Side-chain replacements in a minibinder against a MarR family regulator

The starting design is a helical, 72-residue minibinder that lays its first and third helices against a MarR family transcriptional regulator from the Bacteroidota/Chlorobiota group. All structures and binding outcomes described here are computed predictions, not measurements.

Target sequence: MGVKKNEKSGERCALQEILGIIGGKWSMSIIYALFSGKKRFSELERMVPNINTRMLVKELKNMEANGIVKREVFATVPPTVEYTLTTKGEKLEPIINELYKWGLEYVN

Starting design: SRRRARRNRARLDRLMRRLARRAVRRLAREDGISPATFRATADGRRALSIMRYLKQIFYRFLAERFGPGFFN

Structure prediction before any mutation:
Amino acid sequence: MGVKKNEKSGERCALQEILGIIGGKWSMSIIYALFSGKKRFSELERMVPNINTRMLVKELKNMEANGIVKREVFATVPPTVEYTLTTKGEKLEPIINELYKWGLEYVN
Amino acid sequence: SRRRARRNRARLDRLMRRLARRAVRRLAREDGISPATFRATADGRRALSIMRYLKQIFYRFLAERFGPGFFN
Repeated sequence: MGVKKNEKSGERCALQEILGIIGGKWSMSIIYALFSGKKRFSELERMVPNINTRMLVKELKNMEANGIVKREVFATVPPTVEYTLTTKGEKLEPIINELYKWGLEYVN
Repeated sequence: SRRRARRNRARLDRLMRRLARRAVRRLAREDGISPATFRATADGRRALSIMRYLKQIFYRFLAERFGPGFFN
């Protein structure tokens, strides 16, 4: 019985990839905050409820490593650091918006 | 209210069960087996574990967006 290599890898890779993108405790909230454009670290810290500095550092490093968030340093005095979503991170916007819209149906 | 929060927890559970059924049907089709057979495989158990973890993630996001009273 021949095994079609790419069919099984494709779907199972997608499920694992989703976990890598949104699997952190704060990941979806950070992604949601970045939909409105680039943010500095302090802005993200204020926008994401109950996150502390240490956890935000850890989450942003993980998200950068996974290709979801881009960190840019600008040569200002002092240096300016900004975070944006990558193209990969932006692909989650429809999914997160659908979950948000689903939740809105039941707020009242 | 406690009654509304209980209903919202049930609604999220139903949503996640629906998504899990769709994922199982798609993965079982790829393997050429029935959904029931797929659920019993190691891959099926892993896929269902992933869906349970996604429920926790969705729960946290929604509670954050709409407040702790949404589910409590």

The binder's third helix supplies most of the interface, setting Ile57, Phe58, Phe61 and Leu62 against a largely hydrophobic surface around target Met28 and Leu99. Its first helix covers target Trp102, while binder Asp31 and Asp43 form salt bridges with target Arg12. Each mutant is built from and compared with the current lead, initially this design.

1. With p.Phe58Tyr, the binder likely ranks far below the current lead. Phe58, in the third helix, rests against target Met28 and Leu99, and the mutant cannot be placed reliably on the target. Tyrosine adds only a hydroxyl, which suggests that this nonpolar site lacks either the room or a hydrogen-bond partner for it.

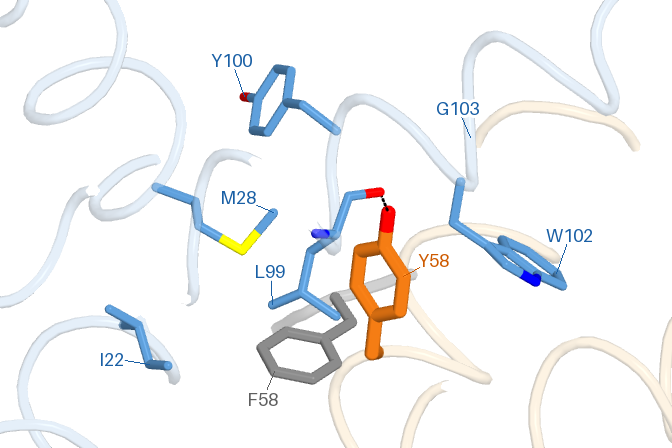
Binder p.Phe58Tyr is shown near target Met28, Leu99 and Trp102, with the old side chain gray, the new one orange and target residues blue. The close-ups each come from a single predicted structure, whose polar contacts are dashed; only those that persist from model to model count as bonds in the text.

2. Once p.Ile57Met is introduced, the binder is predicted to hold the target far more loosely. Ile57 lies over target Gly23 and Met28, and no dependable binding mode emerges with methionine. Because glycine lets a neighboring helix approach closely, the longer side chain may be hard to accommodate.

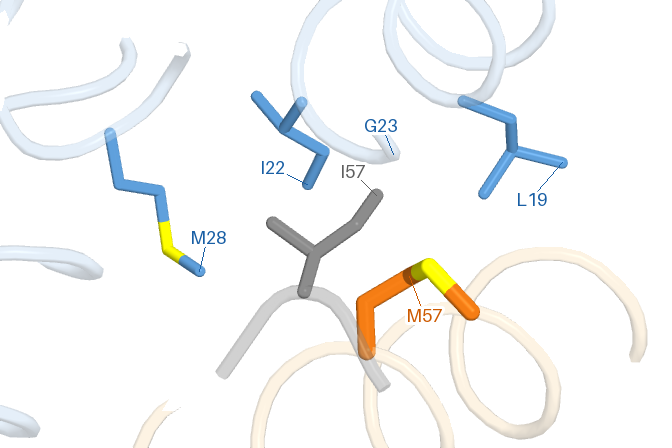
Binder p.Ile57Met appears beside target Ile22, Gly23 and Met28.

3. Carrying p.Arg4Val/p.Phe61Thr, the binder forms a modelled interaction much weaker than that of the current lead. Binder Arg4 hydrogen-bonds to the backbone of target Asn108, and binder Phe61 spans target Met28, Tyr32, Ile96 and Leu99. The mutant's placement is uncertain. Threonine probably cannot fill the space the ring leaves, although the two replacements are not tested separately.

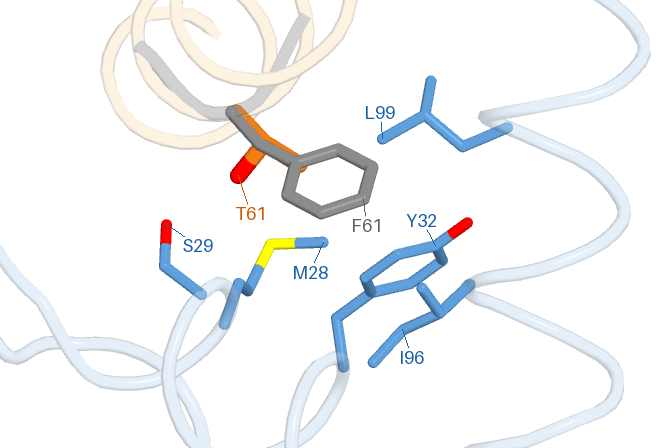
Binder p.Phe61Thr is overlaid on the current lead's pose among target Met28, Tyr32, Ile96 and Leu99.

4. If we introduce p.Asn8Ile/p.Arg11Phe/p.Tyr53Ser, we can expect much looser binding. Binder Asn8 and Tyr53 hydrogen-bond to the target backbone at Tyr106 and Gly23, respectively, while binder Arg11 lies along target Trp102 and Tyr106. No trustworthy complex is obtained. Isoleucine has no polar side-chain group and serine lacks tyrosine's reach, so lost hydrogen bonds may contribute.

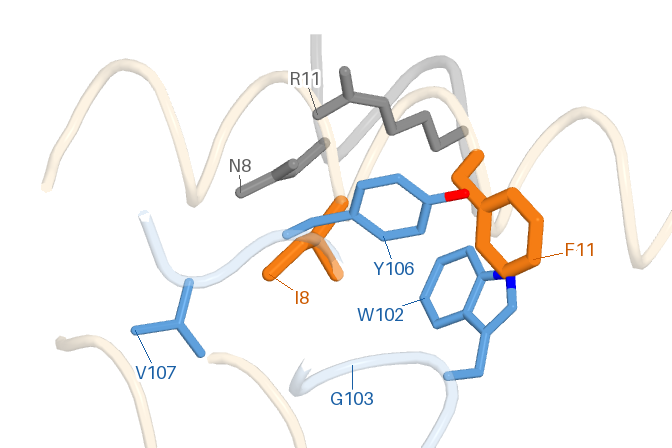
Binder p.Asn8Ile/p.Arg11Phe is superimposed on the current lead's pose beside target Trp102 and Tyr106.

5. With p.Arg11Val/p.Leu27Arg/p.Ile50Arg, the binder likely falls far behind the current lead. Binder Leu27 touches target Glu11 and Arg12, and binder Ile50 meets target Leu15 and Leu19. The mutant has no reliable orientation. Its new arginines would bring positive charge near a target arginine and a nonpolar patch, while Val11 would offer less cover to target Trp102 and Tyr106; any of these could matter.

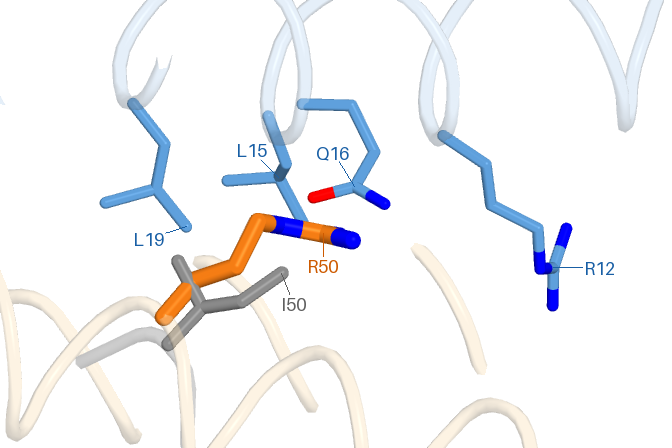
Binder p.Ile50Arg is laid onto the current lead's pose near target Arg12, Leu15 and Leu19.

6. Once p.Asn8Asp/p.Asp43Arg is in place, predicted binding is far looser. Binder Asp43, in the third helix, pairs with target Arg12, so reversing its charge plausibly turns attraction into repulsion. Aspartate at binder position 8 also cannot donate a side-chain hydrogen bond to the backbone of target Tyr106. The mutant complex is too uncertain to distinguish these effects.

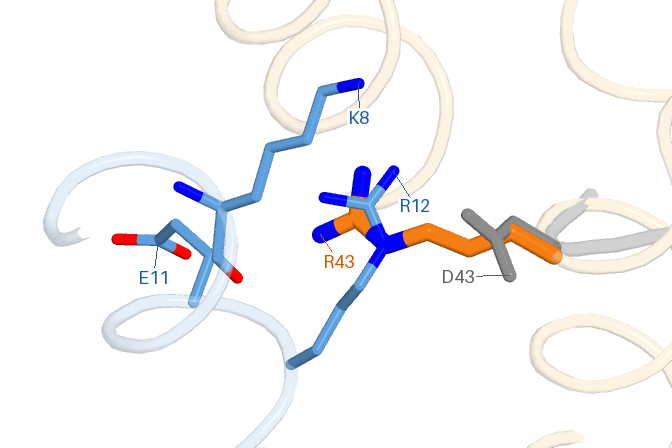
Binder p.Asp43Arg is overlaid on the current lead's pose with target Lys8, Glu11 and Arg12.

7. Carrying p.Asp31Phe, the binder is expected to interact more weakly than the current lead does. Asp31, in the first helix, forms a salt bridge with target Arg12 that phenylalanine cannot make, and the mutant's position is unresolved. This single replacement suggests that the charge pair is worth more here than added hydrophobic surface.

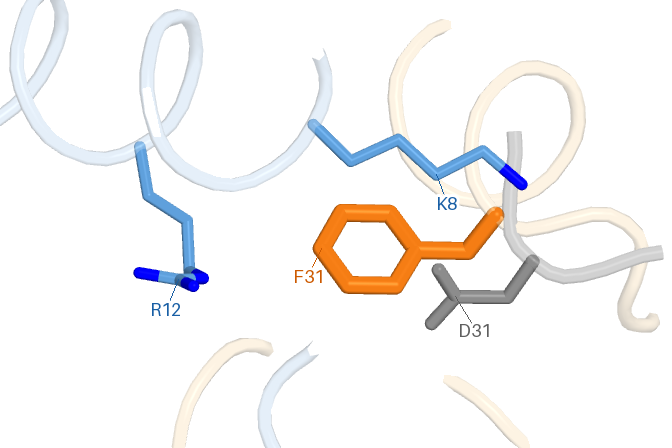
Binder p.Asp31Phe is drawn with target Lys8 and Arg12.

8. If we introduce p.Arg65Ile, the prediction is much looser binding. Binder Arg65 lies against target Tyr32 and Tyr100, and no convincing arrangement is found for the mutant. Isoleucine is shorter and branches close to the backbone, so it may be unable to follow those rings as arginine's flexible chain does.

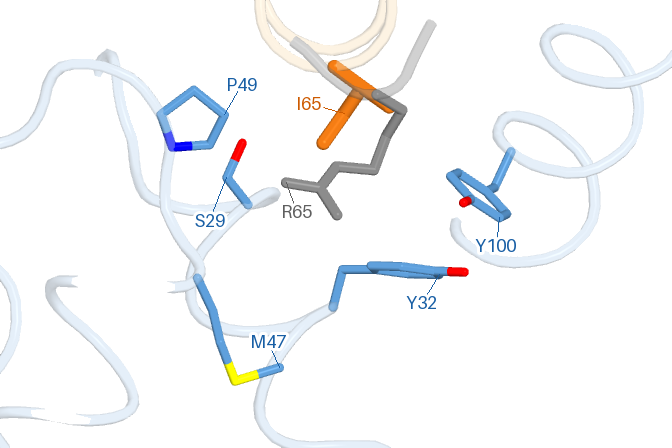
Binder p.Arg65Ile is shown near target Ser29, Tyr32 and Tyr100.

9. With p.Leu12Phe/p.Ile50Gln, the binder likely ranks above the current lead, and both replacements are carried forward. Binder Phe12 keeps leucine's contact with target Trp102, and Gln50 keeps isoleucine's contacts with target Leu15 and Leu19. Elsewhere, binder Phe70 reaches target Trp102, while binder Glu30 touches target Glu7 and hydrogen-bonds to the backbone of target Lys8. A more aromatic setting for the tryptophan could explain the gain, but neither replacement can be credited alone.

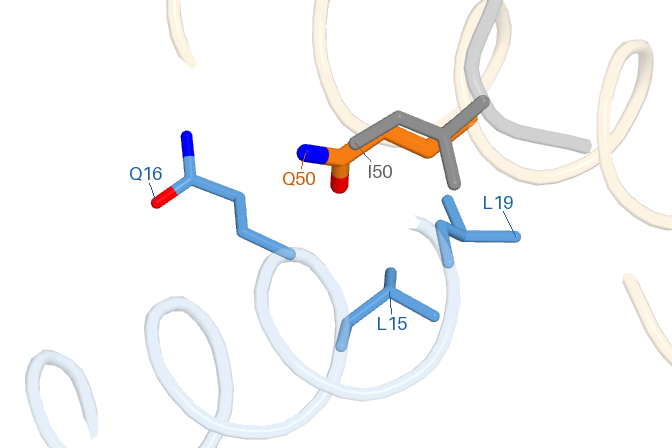
Binder p.Ile50Gln appears with target Leu15, Gln16 and Leu19.

10. Once p.Arg65Met is introduced, the binder is predicted to bind more tightly, and this mutant becomes the current lead. Met65 retains the contacts with target Tyr32 and Tyr100. Binder Glu30 meanwhile exchanges its contacts with target Glu7 and Lys8 for a salt bridge to target Arg12. Read alongside p.Arg65Ile, the result suggests that the tyrosines favor a nonpolar partner, provided it is long and flexible.

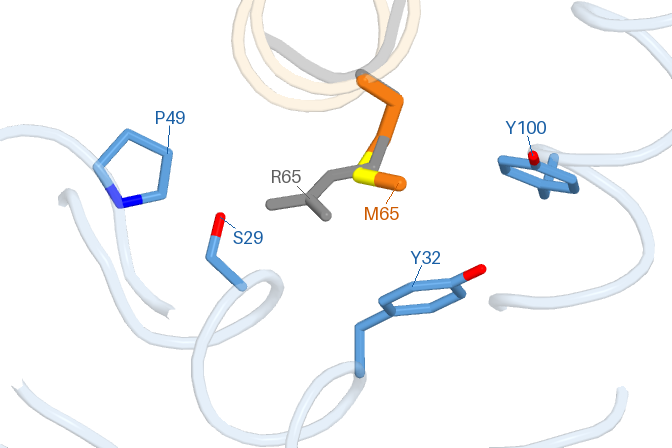
Binder p.Arg65Met is drawn beside target Ser29, Tyr32 and Tyr100.

11. Carrying p.Gln50Leu/p.Leu62Met, the binder has a far weaker computed interaction than the current lead. Binder Gln50 adjoins target Leu15 and Leu19, and binder Leu62 sits against target Leu99 and Trp102. The mutant yields no reliable complex. Both new side chains seem chemically suited to these nonpolar neighbors, so the contacts do not explain the loss.

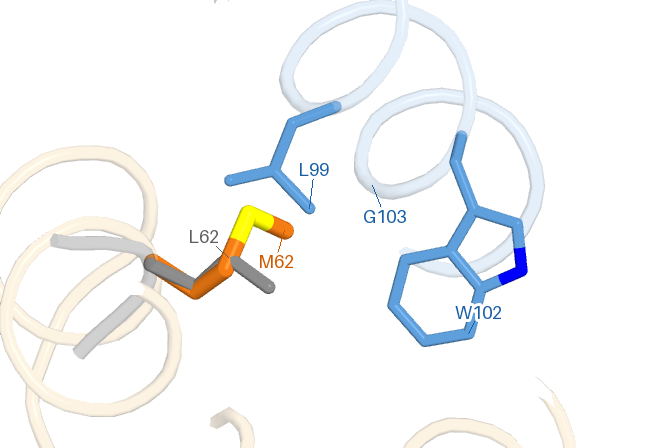
Binder p.Leu62Met is shown with target Leu99, Trp102 and Gly103.

12. If we introduce p.Phe12Ala/p.Leu15Ile/p.Asp43Arg, we expect far looser binding. Binder Phe12 and Leu15 both touch target Trp102, and in the current lead Asp43 pairs with target Lys8 and Arg12. The mutant cannot be positioned with confidence. Reduced cover of the tryptophan and charge repulsion are both plausible causes, the latter shared with mutant 6.

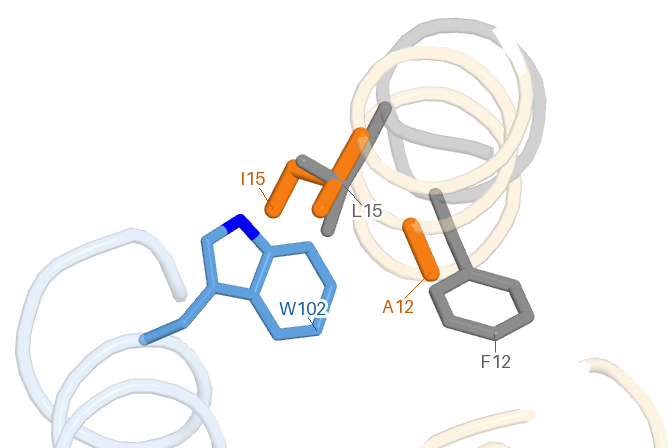
Binder p.Phe12Ala/p.Leu15Ile is drawn next to target Trp102.

13. With p.Asp31Gly/p.Ile57Ala/p.Met65Arg, the binder likely ranks far beneath the current lead. Gly31 loses the salt bridge to target Arg12, and Ala57 keeps target Met28 but no longer reaches Ile22 or Gly23. Arg65 still meets both target tyrosines and hydrogen-bonds to Tyr32. Binder Asp43 also loses its bridge to target Arg12, and binder Tyr53 its hold on target Leu19 and Gly23. The decline probably reflects several losses together, including reversal of the gain in mutant 10.

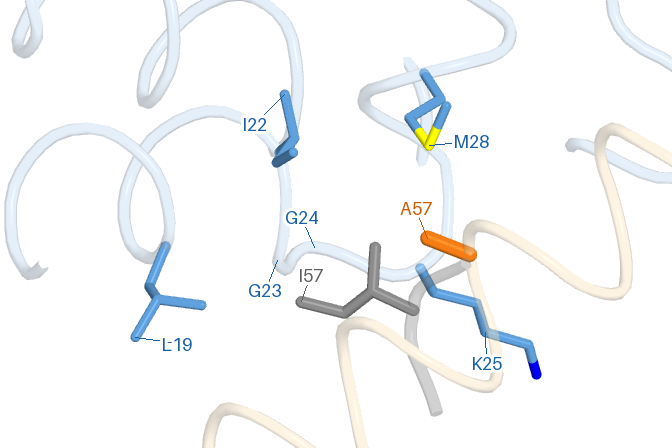
Binder p.Ile57Ala appears near target Ile22, Gly23 and Met28.

14. Once p.Asp43Thr/p.Phe61Leu is made, the modelled binding is much looser. Threonine cannot reproduce the salt bridges from binder Asp43 to target Lys8 and Arg12. Leucine is hydrophobic but may underfill the site of binder Phe61 among target Met28, Tyr32, Ile96 and Leu99. No dependable structure results, and the share of each replacement is unknown.

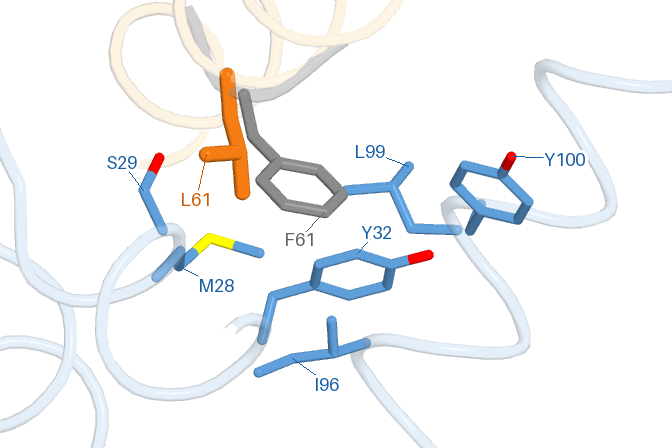
Binder p.Phe61Leu is superimposed on the current lead's pose among target Met28, Tyr32, Ile96 and Leu99.

15. Carrying p.Asp43Leu/p.Phe61Asp, the binder forms a predicted interaction far weaker than that of the current lead. The same salt bridges and aromatic contacts are at stake, and the bound arrangement is again uncertain. Aspartate at binder position 61 would also put a charge in a largely nonpolar pocket, where shedding its water is probably costly.

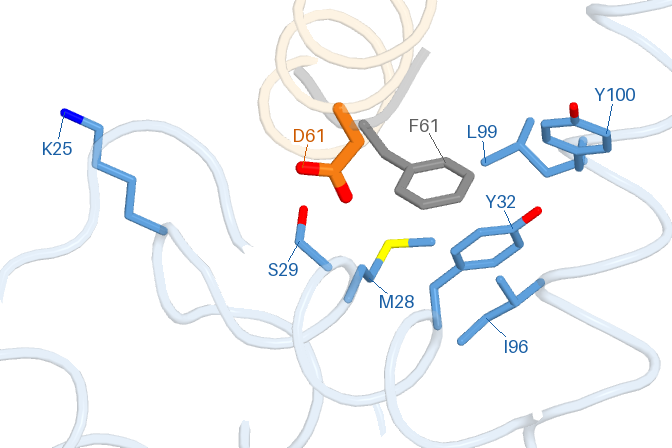
Binder p.Phe61Asp is laid onto the current lead's pose near target Met28, Tyr32, Ile96 and Leu99.

16. If we introduce p.Tyr53Glu/p.Ile57Val/p.Glu64Gln, we can expect tighter binding, and all three replacements are retained. Glu53 keeps contact with target Leu19 but gives up tyrosine's hydrogen bond to the backbone of target Gly23, which now bonds to binder Arg60. Val57 preserves isoleucine's contacts with target Ile22, Gly23 and Met28. Whereas Glu64 only grazes target Pro49 and Asn50, Gln64 hydrogen-bonds to target Ser29 and the backbone of Lys25; binder Met65 also reaches that serine. The rearranged hydrogen bonds may account for the gain, though no replacement is isolated.

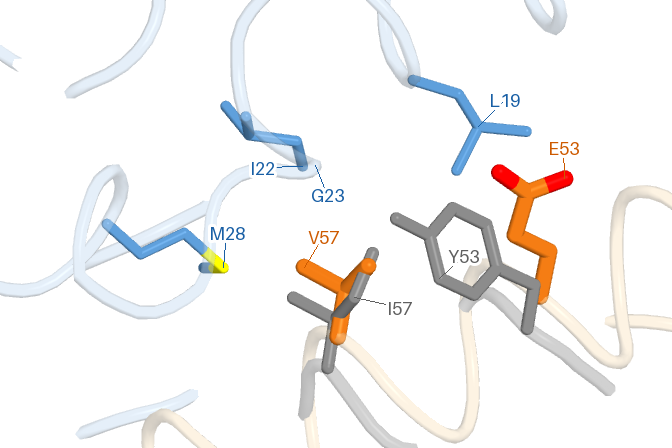
Binder p.Tyr53Glu/p.Ile57Val is shown with target Leu19, Ile22, Gly23 and Met28.

The best design overall is mutant 16, which differs from the start by p.Leu12Phe/p.Ile50Gln/p.Tyr53Glu/p.Ile57Val/p.Glu64Gln/p.Arg65Met. Its predicted binding is far better than that of the starting design, and its interface is modelled with confidence.

Final design: SRRRARRNRARFDRLMRRLARRAVRRLAREDGISPATFRATADGRRALSQMRELKQVFYRFLAQMFGPGFFN

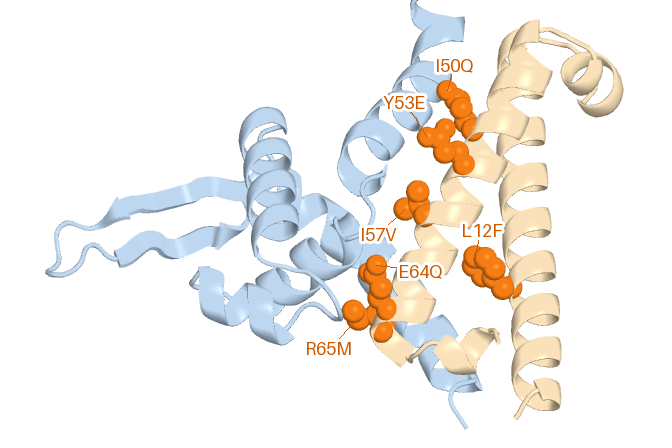
The whole final complex is shown with the target pale blue, the binder pale orange and side chains that differ from the start as orange spheres.

Against this target, the predictions favor a closely fitted hydrophobic face on the binder's third helix. Single replacements give the clearest guidance: phenylalanine over tyrosine at binder position 58, against target Met28 and Leu99; a compact branched residue over methionine at 57, above target Gly23; and methionine over arginine, and especially over isoleucine, at 65, beside target Tyr32 and Tyr100. Binder Phe61 and Leu62 also appear worth keeping, although they change only in combined mutants. Binder Phe66 and Phe70 extend this surface but are untested.

Around that core, the predictions favor bulky nonpolar residues at binder positions 12 and 15 against target Trp102, and acidic residues at 31 and 43 facing target Arg12. Of these, only position 31 is tested alone. The best model also places hydrogen-bonding side chains at binder positions 60 and 64, within reach of target Gly23, Lys25 and Ser29, and accommodates polar residues at 50 and 53. The changes to avoid, on this computed evidence, are positive charge near target Arg12, polar groups in the hydrophobic core, and smaller side chains in place of the binder's aromatic anchors at 12 and 61.